Biochemist: A glutamate lies among valines and an isoleucine on the strands of our target, the ribosome hibernation promoting factor from Aeoliella. The binder is a nanobody.

The target sequence is: MQVRVSTRHGHLSEASKEKITKKVEKLRRLFDRLNDIQVVVDLKDEHNPIVEVQASAEKAKDFVASEKSTEMMAALDLVLDKLEKQLRRYKEKVVERHRDRDREGRQAESEYTADEEE

The starting nanobody is: QVQLVETGGGLVQPGGSLRLSCTASGFTFSYHYMTWYRQAPGKQRELVAVISPIIGVANYTDSVRGRFTISRDNTKNMVYLQMNSLKPEDTAVYYCNVEGSGSWGQGTQVTVSS

In silico complex, binder last:
């Protein structure tokens, strides 16, 4: 999983980028198929930063959330809460599809398996 | 006050393409998700596409995924909907909107008919 942190209309210290990366890494525990996380902090209004996070995984739709706050880390926390809800809802839909498939799609196994006991 | 003006609709044959445009004013455009909705006669408005404010991540209702593309230009306060492989079931009035707004434009009519 790759985490990329960038800014628009401003800059972030390396310490701030590390704090963001550390918080965002927690999303891996919720959905281990995440390949890429992009964080963009927009500082056009330095007193009201906007944080947007895109989380991407193979064979899944992109997950995105955006929030504005007077503090960048508070905006990030709100974004991560929204992404957590999206990831949980997506995982629930995947589980439902597997249950429905298991009920409808059970077929007699067609492959022959030789008995080793002869 | 929020103002939204949709353009680009028209009559097109099945399989054809149209590009819709939306000009937005009266709010800070670059801070907000923008959406396209559509409303067919006798039906409620339904979501078509949404685009995030900063990165521009797009999401679509299943019936248009792979055929429609939403995009935005934050320098011009504009949102676009490129519609390809149009089907008769896409016939509707199309509206853009800003999330949380109760304001609607007049919309633009898209008619897909042979």
């Amino acid at each position: 999983m790759q985490v990329r942190v960038s800014t628009r209309h401003g800059h972030l210290s390396e310490a701030s980028k590390e704090k963001i990366t550390k918080k965002v890494e927690k999303l891996r525990r919720l959905f281990d198929r995440l390949n890429d996380i992009q964080v963009v902090v927009d500082l056009k209004d330095e007193h009201n930063p906007i944080v947007e996070v895109q989380a991407s995984a193979e064979k899944a739709k992109d997950f995105v959330a955006s929030e504005k706050s007077t503090e960048m880390m508070a905006a990030l926390d709100l974004v991560l809460d929204k992404l957590e809800k999206q990831l949980r809802r997506y995982k629930e839909k995947v589980v439902e599809r597997h249950r429905d498939r298991d009920r409808e799609g059970r077929q007699a196994e067609s492959e022959y398996t030789a008995d080793e006991e002869e | 006050q929020v103002q939204l003006v949709e353009t680009g609709g028209g009559l097109v044959q099945p399989g054809g393409s149209l590009r819709l445009s939306c000009t937005a004013s009266g709010f800070t455009f670059s801070y907000h998700y923008m959406t396209w909705y559509r409303q067919a006669p006798g039906k409620q408005r339904e979501l078509v596409a949404v685009i995030s404010p900063i990165i521009g991540v797009a999401n679509y209702t299943d019936s248009v995924r792979g055929r429609f593309t939403i995009s935005r230009d934050n320098t011009k306060n504009m949102v676009y909907l490129q519609m390809n492989s149009l089907k008769p079931e896409d016939t509707a009035v199309y509206y853009c909107n800003v999330e949380g707004s109760g304001s609607w434009g007049q919309g633009t009519q898209v008619t897909v008919s042979s």

Numbering each chain sequentially, without an antibody scheme, how do they meet?

Structural biologist: The structures and outcomes are all predictions, with no measured affinities behind them. That glutamate, target Glu52, hydrogen-bonds to the binder's CDR2, through Ser52 and the backbone of Ile54 and Ile55. Binder Ile54 also rests against target Arg8, Val40 and Ile50. Binder Pro53 meets target Ser66, and binder Val57 meets target Gln54 and Val64. From CDR1, Tyr31 reaches target Ile50.

Biochemist: What happens if we edit the binder's isoleucine 55 to arginine?

Structural biologist: That candidate comes out far behind the start in the prediction. Ile55 lies against target Gln38, Val40 and Glu52, whereas arginine leaves no reliable binding arrangement. Despite the nearby glutamate, a long, charged side chain seems unsuited here.

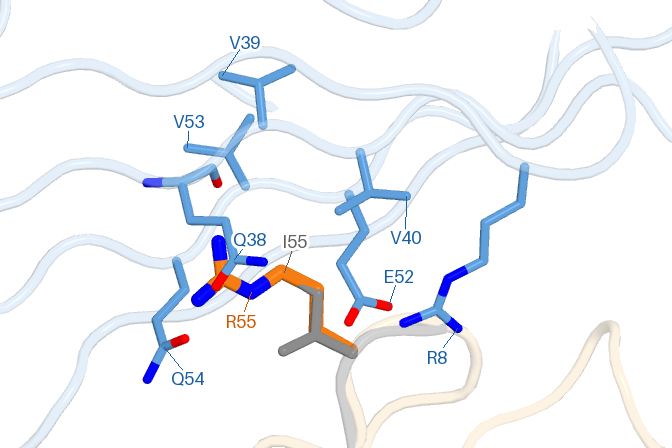
Isoleucine 55 (gray) to arginine (orange), overlaid on the earlier pose, with target residues including Gln38, Val40 and Glu52 in blue. Each close-up shows one of several predicted models, with close polar atoms joined by dashes; the description keeps to bonds found in a majority of the models.

Biochemist: And tyrosine 33 to valine, in CDR1?

Structural biologist: In the prediction, it comes out far behind. Tyr33 only grazes target Val64, Ala65 and Ser66, yet with valine the nanobody cannot be placed with confidence. Valine may be too short to reach that strand.

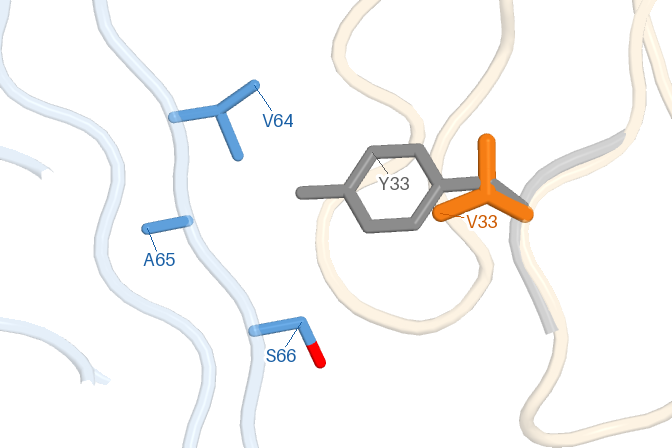
Tyrosine 33 to valine, overlaid on the earlier pose beside target Val64, Ala65 and Ser66.

Biochemist: What about tyrosine 33 to phenylalanine?

Structural biologist: This candidate comes out ahead and becomes the current lead, so Phe33 carries forward. Where tyrosine skims the surface, phenylalanine settles against target Val64 and Ser66. Removing the hydroxyl probably lets the ring sit closer without burying a polar group.

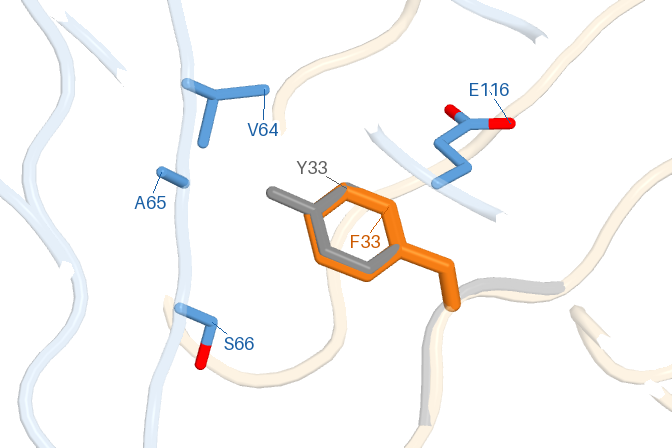
Tyrosine 33 to phenylalanine near target Val64, Ala65 and Ser66, with the old binder overlaid on the new pose.

Biochemist: On that lead, how does isoleucine 55 to histidine fare?

Structural biologist: Far behind in the prediction. No dependable pose replaces isoleucine's fit against target Gln38, Val40 and Glu52. A flat, polar ring is presumably a poor substitute for a branched hydrocarbon.

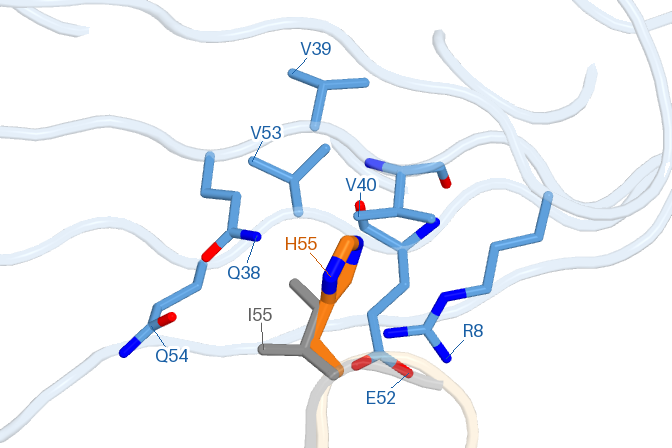
Isoleucine 55 to histidine, overlaid on the earlier pose near target Gln38, Val40 and Glu52.

Biochemist: And isoleucine 55 to leucine?

Structural biologist: It comes out behind the current lead. Leucine keeps the same partners and the backbone hydrogen bond to target Glu52. Binder Phe33 even gains target Ala65, and binder Asn59 hydrogen-bonds to the backbone of target Asp62. These contacts don't explain the loss, though isoleucine's particular branching may matter.

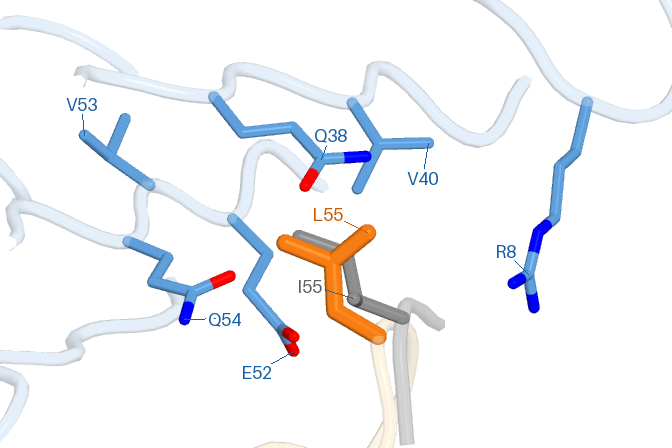
Isoleucine 55 to leucine beside target Gln38, Val40 and Glu52.

Biochemist: What does tyrosine 31 to histidine do?

Structural biologist: The prediction puts it far behind. Tyr31 leans on target Ile50, but with histidine the binder's placement becomes uncertain. The smaller, more polar ring may cover that hydrophobic side chain poorly.

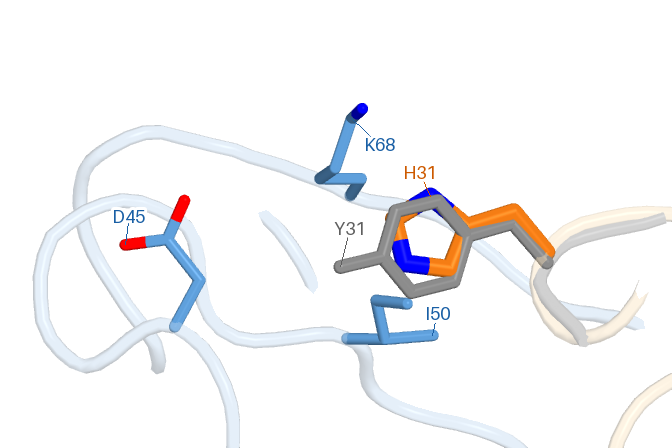
Tyrosine 31 to histidine, overlaid on the earlier pose near target Asp45, Ile50 and Lys68.

Biochemist: How about asparagine 59 to isoleucine, in CDR2?

Structural biologist: It comes out ahead, and the current lead now carries Phe33 and Ile59. Asparagine rests on target Tyr112, while isoleucine only brushes target Asp62, Val64, Ser110 and Tyr112. However, the pose shifts and binder Phe33 gains contact with target Ala65, so the benefit may be indirect.

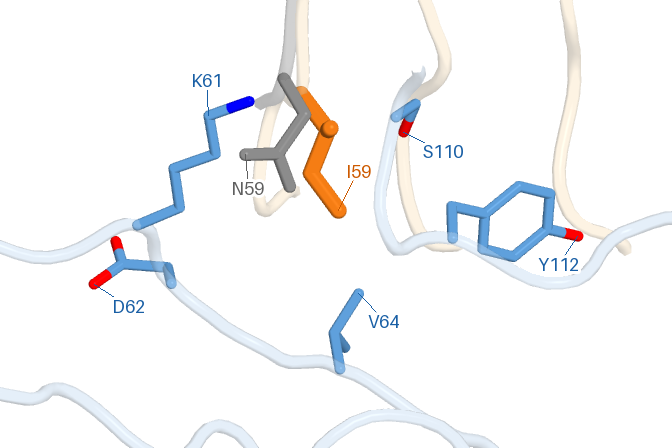
Asparagine 59 to isoleucine among target Asp62, Val64, Ser110 and Tyr112.

Biochemist: And the binder's serine 52 to glycine?

Structural biologist: That edit comes out far behind, with no trustworthy pose. Serine hydrogen-bonds to target Glu52 and touches target Val64. Glycine has no side chain to offer either, and it may also loosen the loop.

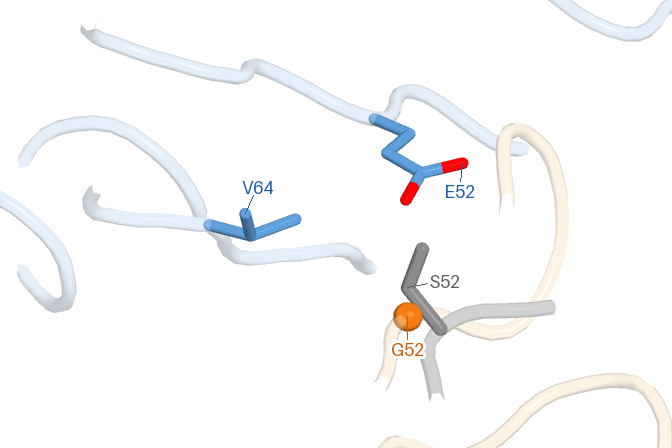
Binder serine 52 to glycine beside target Glu52 and Val64.

Biochemist: What of valine 50 to tryptophan, also in CDR2?

Structural biologist: The candidate lands far behind in the prediction. Valine contacts target Tyr112. Tryptophan keeps that partner and adds target Val64, Thr113 and Ala114, but the binder moves. Its bulk plausibly forces a less favorable fit despite the wider contact.

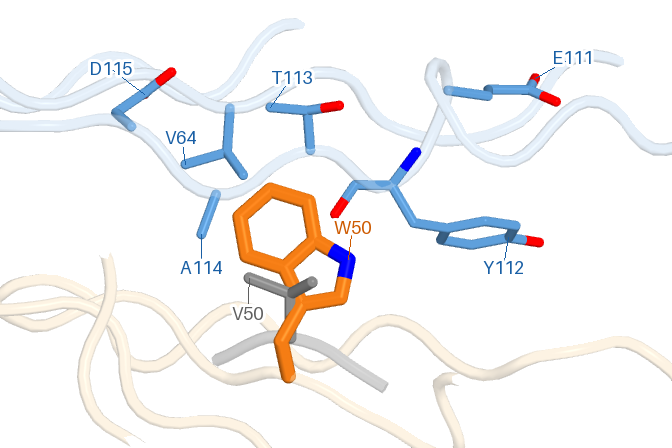
Valine 50 to tryptophan near target Val64, Tyr112, Thr113 and Ala114.

Biochemist: And glycine 56 to phenylalanine?

Structural biologist: It comes out about level, so the current lead keeps glycine. Either residue makes only glancing contact with target Glu52, which suggests that a ring at this CDR2 position finds little to engage.

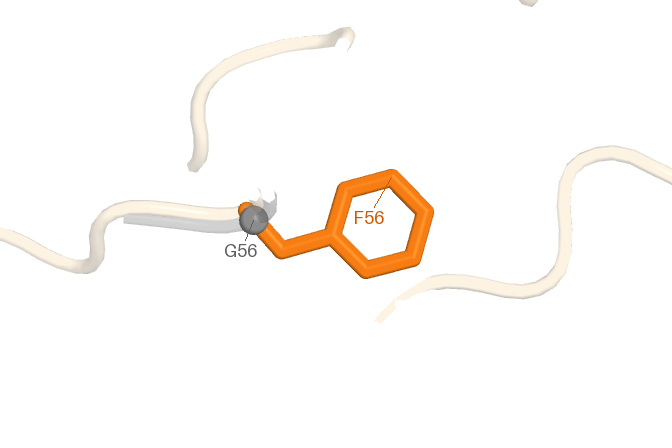
Glycine 56 to phenylalanine, with no target residue close enough to be drawn.

Biochemist: How does isoleucine 54 to tyrosine compare?

Structural biologist: This one comes out behind. Tyrosine still meets target Val40, Asp42, Ile50 and Glu52, and adds a hydrogen bond to Asp42. The pose changes, with binder Ile55 reaching target Gln54, but isoleucine's packing and backbone hydrogen bond with target Arg8 disappear. That loss may outweigh the gains.

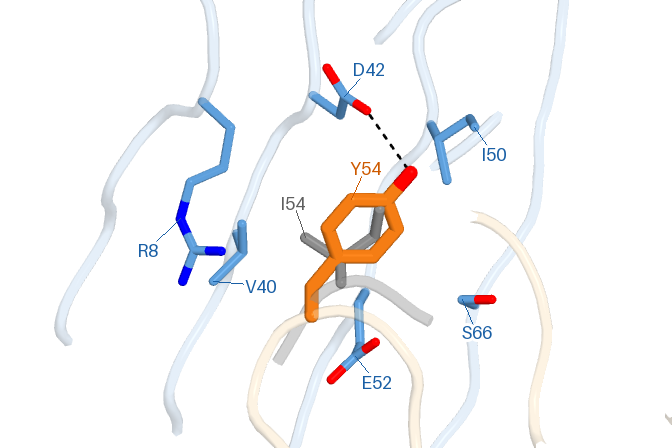
Isoleucine 54 to tyrosine among target Arg8, Val40, Asp42, Ile50 and Glu52.

Biochemist: What happens with phenylalanine 33 to proline?

Structural biologist: Proline comes out far behind. The aromatic ring spans target Val64, Ala65, Ser66 and Tyr112, of which proline retains only Ser66. The binder repositions, its Tyr31 meeting target Lys68 and its Ile59 meeting target Asp62 and Phe63, apparently without making up for the lost packing.

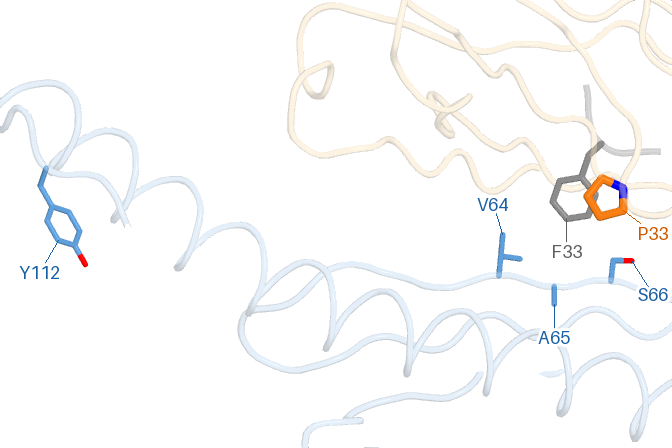
Phenylalanine 33 to proline beside target Val64, Ala65, Ser66 and Tyr112.

Biochemist: And tyrosine 31 to phenylalanine?

Structural biologist: The prediction places it behind the current lead. The ring stays on target Ile50 and picks up target Lys68 in an altered pose. The hydroxyl seems useful here, although no hydrogen bond appears that would explain why.

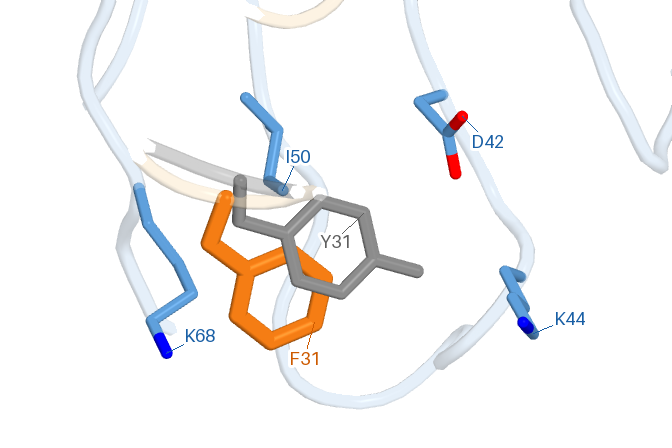
Tyrosine 31 to phenylalanine near target Asp42, Lys44, Ile50 and Lys68.

Biochemist: What about phenylalanine 33 to histidine?

Structural biologist: It comes out far behind. Histidine keeps target Ala65 and Tyr112 and hydrogen-bonds to target Ser66, while binder Tyr31 gains target Lys68. But contact with target Val64 is lost, suggesting that nonpolar coverage matters more here than an added hydrogen bond.

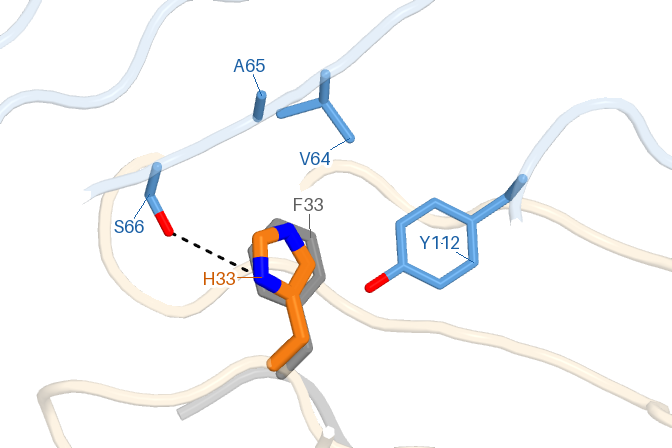
Phenylalanine 33 to histidine beside target Val64, Ala65, Ser66 and Tyr112.

Biochemist: How does isoleucine 54 to threonine do?

Structural biologist: In the prediction it falls far behind, without a convincing pose. Isoleucine stretches across target Arg8, Val40, Asp42, Ile50 and Glu52. Threonine branches similarly but is probably too small and polar to cover that patch.

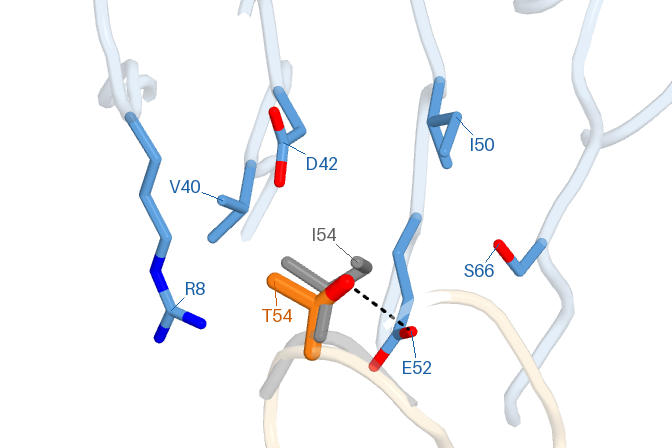
Isoleucine 54 to threonine, overlaid on the earlier pose near target Arg8, Val40, Ile50 and Glu52.

Biochemist: And the binder's serine 52 to tryptophan?

Structural biologist: That candidate comes out far behind, and its placement is unresolved. Tryptophan removes the small hydroxyl beside target Glu52 and likely cannot fit where serine tucks against target Val64.

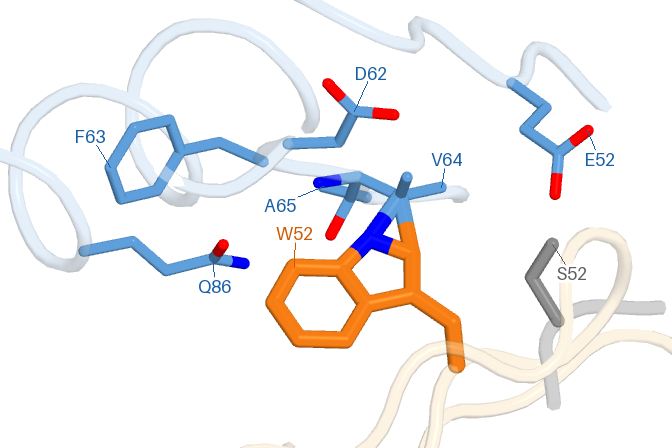
Binder serine 52 to tryptophan near target Glu52, Asp62, Phe63 and Val64.

Biochemist: Which design is best overall?

Structural biologist: The one combining tyrosine 33 to phenylalanine with asparagine 59 to isoleucine. It comes out far ahead of the start in the prediction, with moderate confidence in its modelled interface.

Its sequence is: QVQLVETGGGLVQPGGSLRLSCTASGFTFSYHFMTWYRQAPGKQRELVAVISPIIGVAIYTDSVRGRFTISRDNTKNMVYLQMNSLKPEDTAVYYCNVEGSGSWGQGTQVTVSS

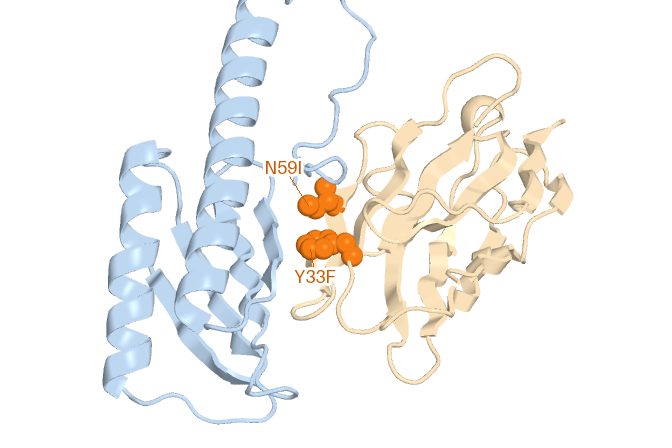
The whole final complex, with the target pale blue, the binder pale orange, and the binder's edited Phe33 and Ile59 side chains as orange spheres.

Biochemist: So what does this target want from a binder?

Structural biologist: The predictions favor a CDR2 that hydrogen-bonds to target Glu52 through its backbone and a small serine at binder position 52. They favor isoleucines at binder positions 54 and 55 over target Val40, with Ile54 also holding target Arg8. In CDR1, they prefer Tyr31 against target Ile50 and a nonpolar aromatic ring, Phe33, across target Val64, Ala65, Ser66 and Tyr112. Binder Ile59 helps, perhaps by adjusting the pose. Binder Pro53 and Val57 supply contacts too, though no candidate tests them.

On the binder, the predictions argue against tryptophan's bulk at 50 or 52, glycine at 52, polar replacements for the isoleucines at 54 and 55, and smaller or more polar residues at 33. They favor preserving the close fit on these strands over trading it for extra contacts or hydrogen bonds.